Student: The target is a putative S-adenosylmethionine-dependent methyltransferase from Actinomycetes, possibly one domain of it: MYDVIKQAYAKRAPEYVEALGSIQDMSPQDIVLISEWGRMVSGPVLDAGSGPGHWTDLLRTLDCEVVGLDMVSEFIGIAQNRFPSTNFVLGELSEIPFKSSSLGGILAWYSLIHLRPDDWALVLSEFSRTLKPDGSLLLGAFLGEQGAPFEHAITTAYYWSEIELLKQLESAGFKAISVHSRHTDGIRPHLDVLAQRC

The starting binder is a nanobody, numbered sequentially rather than by an antibody scheme: QVQLVESGGGLVQPGGSLRLSCAASGRLSIFDKINWVRQPPGKGLEWVSGIDGDGDGATYADSVEGRFTIIRDNDKKMVYLQMTSLKTEDTAVYYCARTVGDSDNFFYEGQGTQVTVSS

A model of the two together, with the target as the first chain:
């Protein structure tokens, strides 16, 4: 499952970081959302699938106790060099190296998009396990026909419908607090969910 | 950061054709999507067309589909907009804009190129 994704990102990691690794290149609406979320979360924060590290470092600059987690060793090395004051660890989301009920928040910003929808249950179960009761999850994904594949620049990714994503989160022990979508001409639609562990 | 420079605008009659060019001044990656957007007189910006890094993923606004074709030449670092069956409502300043991945943050660095469709 992860080996194909890992190899695809490893192959392009420097190019990906150059193109997509800077906050100023990100959507202004996403910067505001993640920043406001970071200011409201209490306790330790995990950036799940931290990639180039720019979101992890943003959260650190907002005084979050944050660590970035990524399965791609090339990203970890690059992120550590780019952001020496920010903590990054190598690991997989299916076996998150934190104790149960230890995290105040998890950011999963487009980090699950290459997993087939049926494979999300294991990762969401790990999110639920590691979050404290009432802990916060902020998740971003592509909005579209449920489970429809598309050719992402790295490797195959999948759309989610709002309804099915909310069902999957509920099944994993989360309550949705807010749901937002964005439609911009020429851009794949965006979906984000703010959820709370029950 | 990649800079984009537009050219090829002009005055044409309705029903005419025109080809716009977008020259990249620096490195383009497969993560860079290049878009044409336009600003009609006294109006806001309107997305026209976009093309992905390998050139296979061309998309069009409904108002231009079937009349305009976007083309990407990676060897020459050029993106073109071939416009046919031009209408007076196509009159605008046309900009070439970069988006990175699926971010909805459009980067505009050029001065644009004027297209005027008038009898």
């Amino acid at each position: 499952m992860y080996d194909v994704i890992k190899q695809a990102y490893a192959k392009r990691a420097p190019e990906y970081v150059e193109a997509l690794g800077s906050i100023q290149d990100m959507s202004p609406q996403d910067i505001v959302l993640i920043s406001e979320w970071g200011r409201m979360v209490s306790g330790p924060v995990l950036d799940a699938g931290s990639g180039p590290g720019h979101w992890t470092d943003l959260l650190r600059t907002l005084d979050c106790e944050v660590v970035g987690l990524d399965m791609v060793s090339e990203f970890i090395g690059i992120a550590q060099n780019r952001f020496p004051s920010t903590n990054f660890v190598l690991g997989e989301l299916s076996e998150i190296p934190f104790k149960s009920s230890s995290l105040g928040g998890i950011l999963a910003w487009y980090s699950l998009i290459h997993l087939r929808p049926d494979d999300w249950a294991l990762v969401l179960s790990e999110f639920s396990r590691t979050l404290k009761p009432d802990g916060s999850l902020l998740l971003g994904a592509f909005l579209g026909e449920q489970g429809a594949p598309f050719e992402h620049a790295i490797t195959t990714a999948y759309y989610w419908s709002e309804i099915e994503l909310l069902k999957q989160l509920e099944s994993a022990g989360f309550k949705a607090i807010s749901v937002h979508s964005r439609h911009t001409d020429g851009i794949r639609p965006h979906l984000d969910v703010l959820a709370q562990r029950c | 950061q990649v800079q984009l420079v537009e050219s090829g605008g002009g005055l044409v009659q309705p029903g005419g054709s025109l080809r716009l060019s977008c020259a990249a001044s620096g490195r383009l990656s497969i993560f860079d999507k290049i878009n044409w957007v336009r600003q009609p007189p006294g109006k806001g910006l309107e997305w026209v067309s976009g093309i992905d890094g390998d050139g296979d993923g061309a998309t069009y606004a409904d108002s231009v589909e079937g009349r305009f074709t976007i083309i990407r030449d990676n060897d020459k670092k050029m993106v073109y907009l071939q416009m046919t069956s031009l209408k007076t409502e196509d009159t605008a300043v046309y900009y070439c804009a970069r988006t990175v991945g699926d971010s909805d943050n459009f980067f505009y660095e050029g001065q644009g190129t004027q297209v005027t469709v008038s009898s």

Where does it sit?

Tutor: Binder I30 and F31 lie against the target helix spanning R12 to L20. The binder's long loop, around 99 to 107, reaches target Q24 to P28, F142 and R182 to R188. All structures and binding outcomes here are computed predictions, not measurements. Each trial alters the template, meaning the best design so far.

Student: What does R27Y/F31S/S103G do?

Tutor: Predicted affinity falls. In the template, F31 nestles among target R12, E15, Y16, A19, L20, A153 and I154, S103 hydrogen-bonds to the backbone of target D25 and S27, and R27 has no steady partner. Losing the aromatic ring is a plausible cost, but the variant cannot be placed reliably, and three substitutions share the result.

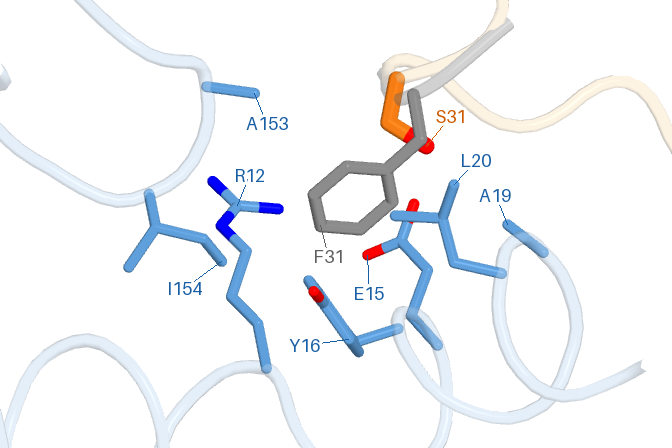
F31S overlaid on the template's pose near target Y16, L20 and I154, with the old side chain gray, the new orange and target residues blue. The close-ups each come from a single predicted structure, whose polar contacts are dashed; some don't hold up in repeat predictions, and the text doesn't count them.

Student: And T99Y/D102I/D104I?

Tutor: It ranks lower. Binder T99 touches target I187, while D102 and D104 form salt bridges with target R188 and R182 respectively. Isoleucine can make neither bridge, which may matter, though the new arrangement is uncertain.

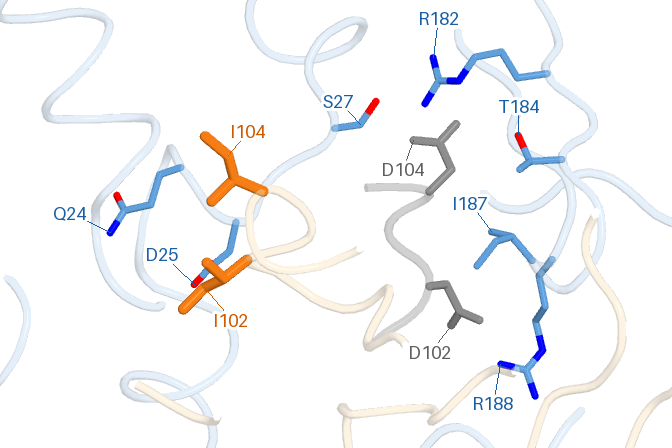
D104I and D102I overlaid on the template's pose near target S27, R182 and R188.

Student: How does V100N/N105H/F106R fare?

Tutor: It underperforms in silico. Binder V100 rests on target A19 and L20, N105 bonds to the backbone of target Q24 and M26, and F106 leans on target I187. Two hydrophobic side chains become polar or charged, but without a dependable pose the cause stays open.

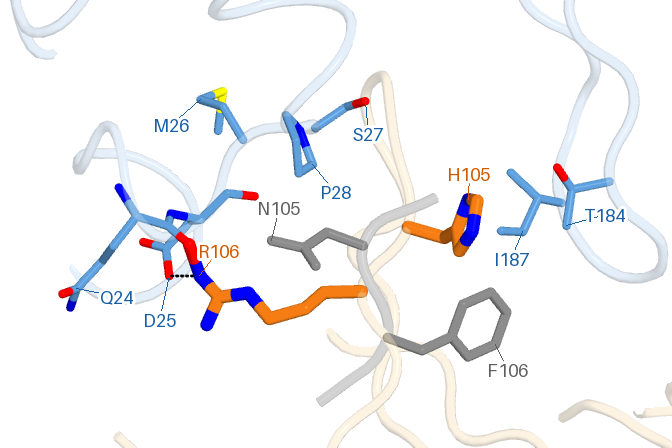
N105H and F106R with target Q24 to P28, T184 and I187.

Student: What about T99Y alone?

Tutor: Predicted affinity drops. The small threonine fits against target I187, and tyrosine may be too bulky there. That is an inference, since its contacts are unresolved.

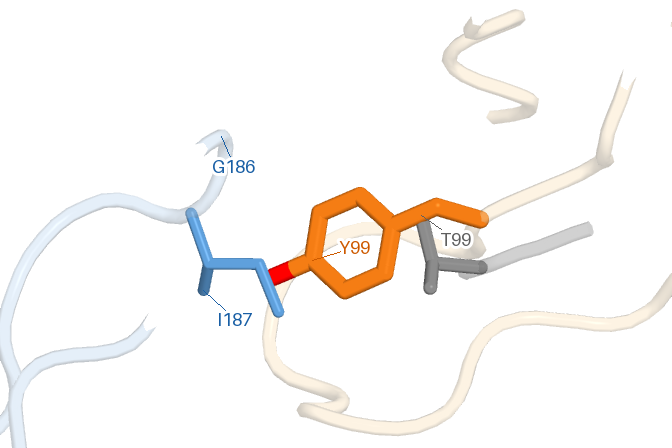
T99Y beside target G186 and I187.

Student: And V100N alone?

Tutor: Predicted affinity rises, and this becomes the template. Valine offered only packing against target A19 and L20. Asparagine keeps the L20 contact and adds hydrogen bonds to target D25 and the A19 backbone, apparently outweighing binder S103's lost bond to target S27. The earlier triple's setback therefore seems to involve N105H, F106R or the combination.

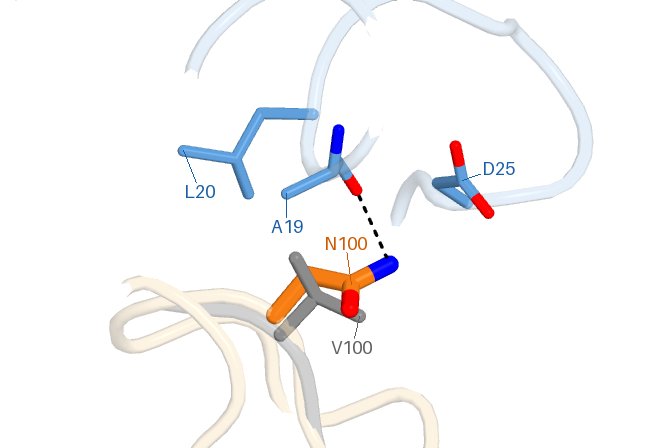
V100N among target A19, L20 and D25.

Student: What happens with I30R/S103R/F107Y?

Tutor: It ranks far lower. Binder I30 lies against target R12, while S103 and F107 both engage target D25. Arginine at 30 could be repelled by R12, but no trustworthy structure emerges to support that.

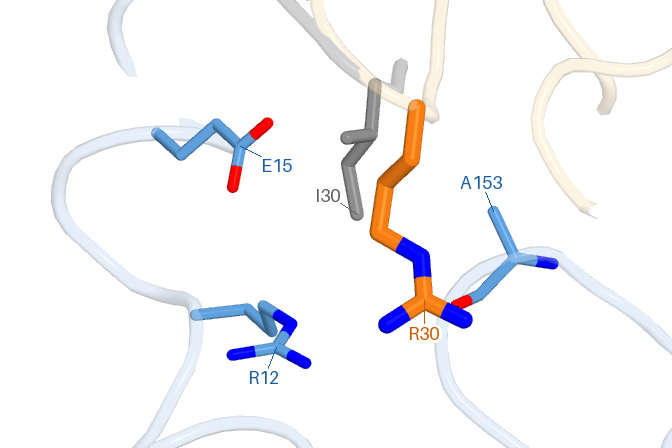
I30R near target R12, E15 and A153.

Student: And R98S/G101S/F106M?

Tutor: Predicted affinity falls steeply. Binder R98 and G101 only graze target D25 and L20 respectively, and F106 covers target I187. The variant's placement is unclear, and these modest contacts do not explain so large a loss.

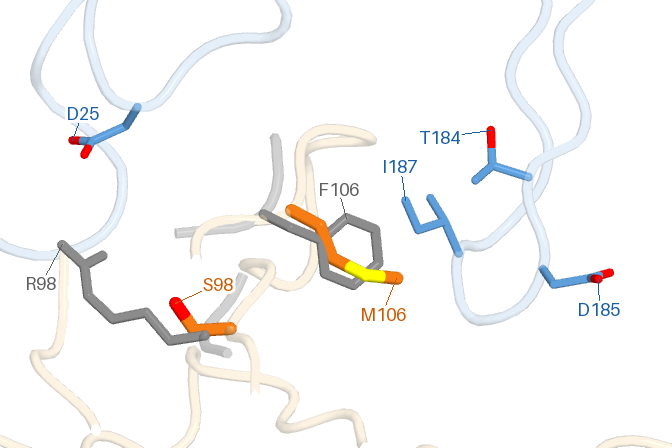
F106M and R98S with target D25, T184 and I187.

Student: How about R27N/D102G?

Tutor: It ranks below the template, where binder R27 now pairs with target E18, and D102 touches target F142 and pairs with R188. Removing two salt bridges could account for that, as could a floppier loop from glycine, though the new geometry is unknown.

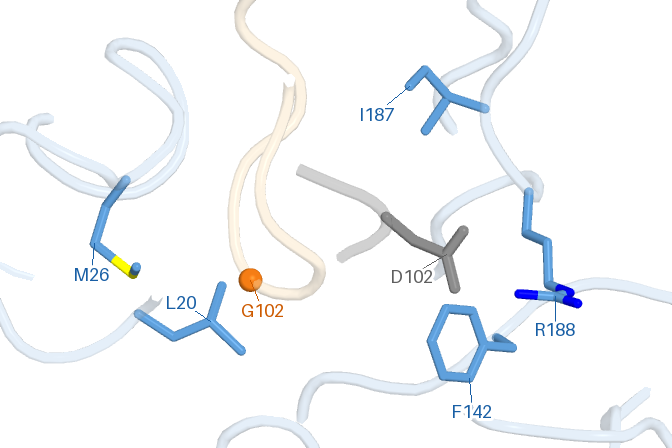
D102G overlaid on the template's pose near target F142, I187 and R188.

Student: What comes of S29Y/I30D/F106W?

Tutor: It underperforms in silico, with no reliable pose. Binder S29 hydrogen-bonds to target E15, and I30 and F106 supply nonpolar contact with target R12 and I187. Aspartate might seem a natural partner for R12, but it sacrifices hydrophobic surface, and the two larger rings may also fit poorly.

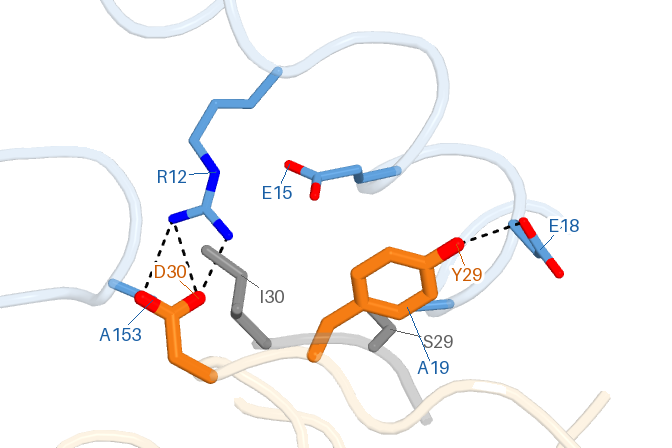
S29Y and I30D beside target R12, E15 and E18.

Student: And D104P?

Tutor: Predicted affinity falls sharply. The aspartate hydrogen-bonds to target S27 and T184 and pairs with target R182. Proline's side chain can do none of this and also constrains the backbone. Either could explain the loss, although the variant's contacts are undetermined.

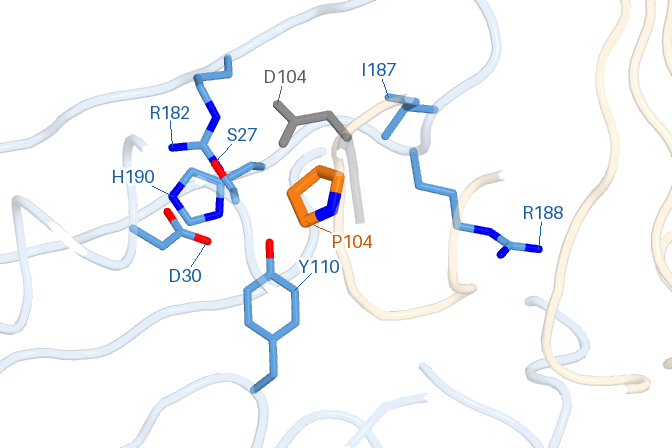
D104P among target S27, R182, I187 and H190.

Student: What does D32Y/G57R do?

Tutor: It ranks far higher, and both substitutions join the template. Binder D32 hardly reached target A19, whereas tyrosine packs against it. G57 had no stable contact, whereas arginine lies against target E151, albeit near the like-charged target R188. The added surface presumably outweighs that repulsion and two lost contacts, binder N100 with target L20 and binder N105 with target M26. Neither substitution can take the credit alone.

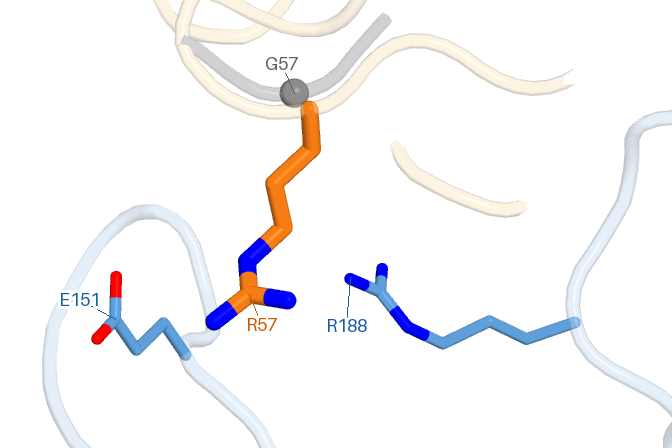
G57R with target E151 and R188.

Student: What about D102W?

Tutor: It underperforms badly in silico. Tryptophan reaches target Y16, L20, Y110 and H152, and binder R98 gains a salt bridge with target D25. Yet the aspartate's contacts with target F142 and R188 disappear. Touching more residues apparently does not compensate, perhaps because the ring is too large for this recess.

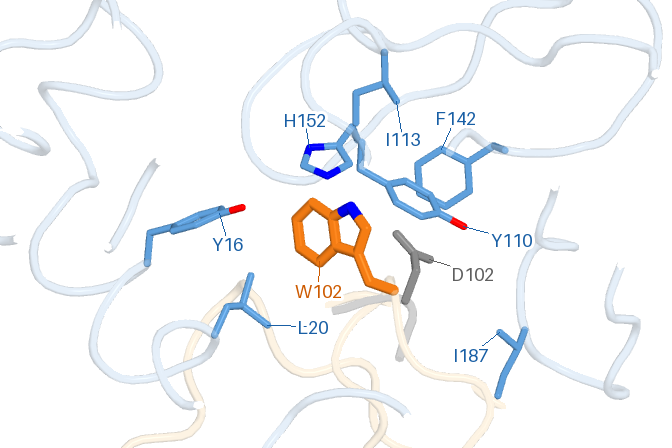
D102W among target Y16, L20, Y110, F142 and H152.

Student: And R27W/S29Y/S103E?

Tutor: It ranks much lower. In the template, R27 pairs with target E15 and E18, S29 bonds to E15, and S103 bonds to the target backbone at D25 and S27. The variant cannot be confidently positioned, but it removes a positive charge beside two glutamates and adds a negative one near an aspartate, both plausibly unfavorable.

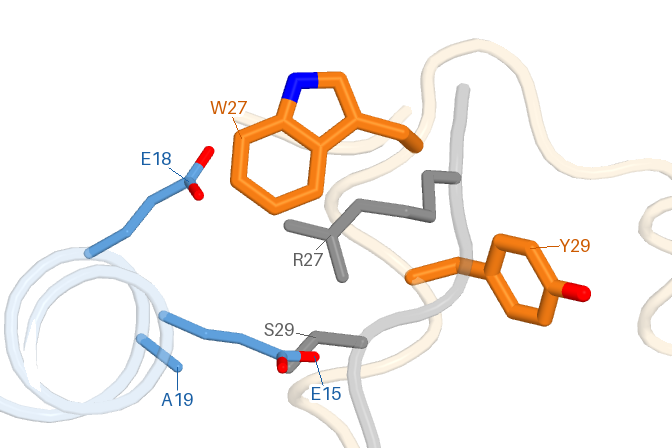
R27W and S29Y overlaid on the template's pose beside target E15, E18 and A19.

Student: How does D102N/D104P fare?

Tutor: Predicted affinity falls a long way. Binder N102 stays against target F142 but trades the salt bridge with target R188 for a bond to its backbone. P104 touches target S27 and T184 without the former hydrogen bonds or the bridge to target R182, and neighboring loop residues lose contacts too. Given its earlier result alone, proline is the likelier culprit.

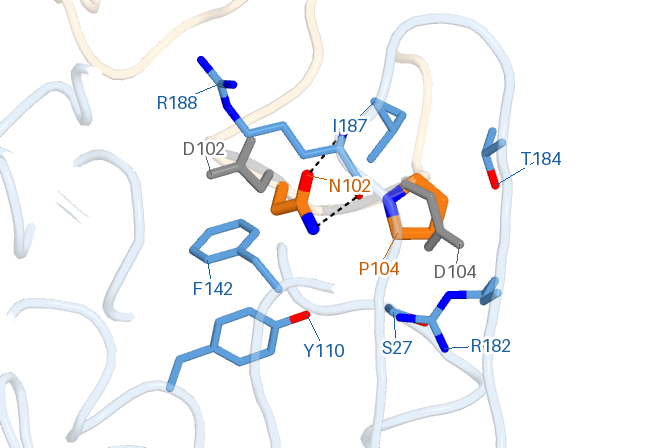
D104P and D102N with target S27, F142, R182, T184 and R188.

Student: And T99F?

Tutor: It ranks far below the template. Phenylalanine still touches target I187, but binder N100 loses its hydrogen bonds to target A19 and D25, and binder R27 its bridge to target E15, despite some new packing elsewhere. As with tyrosine, a ring here seems to disturb the loop's fit.

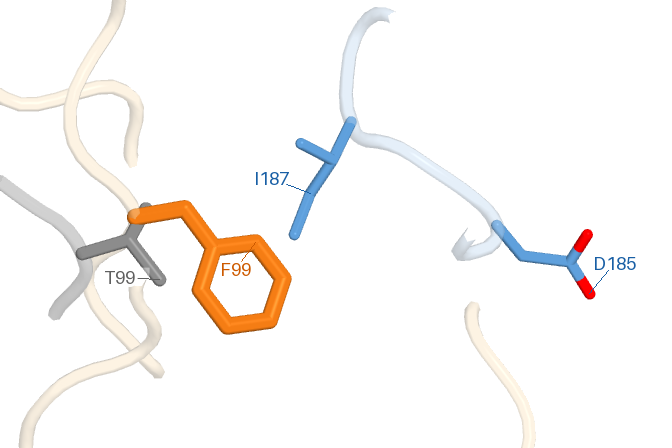
T99F beside target D185 and I187.

Student: What happens with K33D/D102N?

Tutor: It underperforms heavily in silico. Binder K33 donates a hydrogen bond to the backbone of target G186, while aspartate finds no lasting partner. N102 leaves target F142 and R188 for Y110, binder N100's hydrogen bonds rearrange, and binder R27 loses its bridge to target E15. The charge reversal may be responsible, but it is not tested alone.

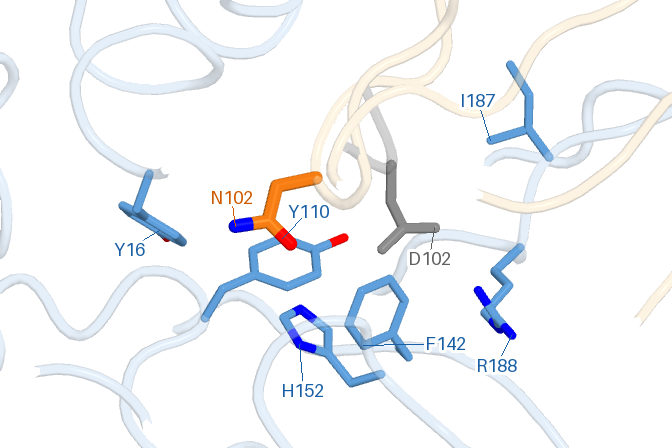
D102N among target Y110, F142, H152 and R188.

Student: And G101V/D102N/N105H?

Tutor: Predicted affinity rises, and all three are kept. Where glycine merely brushed target L20, V101 packs against both L20 and target H152. N102 gives up the bridge to target R188 but retains F142, adds Y110 and hydrogen-bonds to H152. H105 exchanges bonds to the target backbone for packing across target S27 and P28. Binder N100 also shifts, touching target L20 and bonding to the D25 backbone instead of making its earlier bonds. D102N and N105H both appear in lower-ranked variants, so their value may depend on the accompanying substitutions.

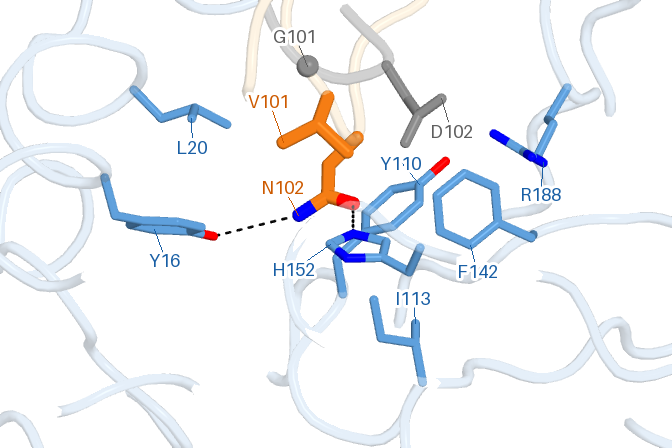
D102N and G101V among target L20, Y110, F142 and H152.

Student: Which design is best overall?

Tutor: The one carrying D32Y/G57R/V100N/G101V/D102N/N105H, which ranks far above the start and has a confidently predicted interface: QVQLVESGGGLVQPGGSLRLSCAASGRLSIFYKINWVRQPPGKGLEWVSGIDGDGDRATYADSVEGRFTIIRDNDKKMVYLQMTSLKTEDTAVYYCARTNVNSDHFFYEGQGTQVTVSS

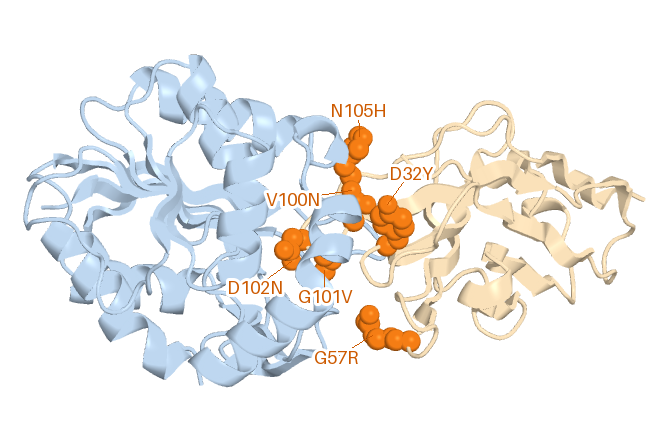
The final complex, with the target pale blue, the binder pale orange and side chains that differ from the start as orange spheres.

Student: So what does this target want from a binder?

Tutor: Along the target's R12 to L20 helix, the predictions favor designs with hydrophobic or aromatic I30, F31 and Y32, flanked by positive R27 and small, polar S29 facing the target's glutamates. Binder K33, W47, a compact T99 and F106 meet the target loop from T184 to I187. Binder R57 is favored together with Y32, though its contact with target E151 does not persist.

In the long loop, the clearest predicted preferences are a hydrogen-bonding asparagine at 100 near target D25 and an aspartate at 104 facing target S27 and R182. Nonpolar V101, polar N102 and H105 are favored as a set.

The predictions argue against aromatic rings at 99, tryptophan at 102 and proline at 104. More tentatively, because those substitutions come in groups, they discourage shrinking binder F31, putting a charge at 30, or removing the positive charges at 27 and 33.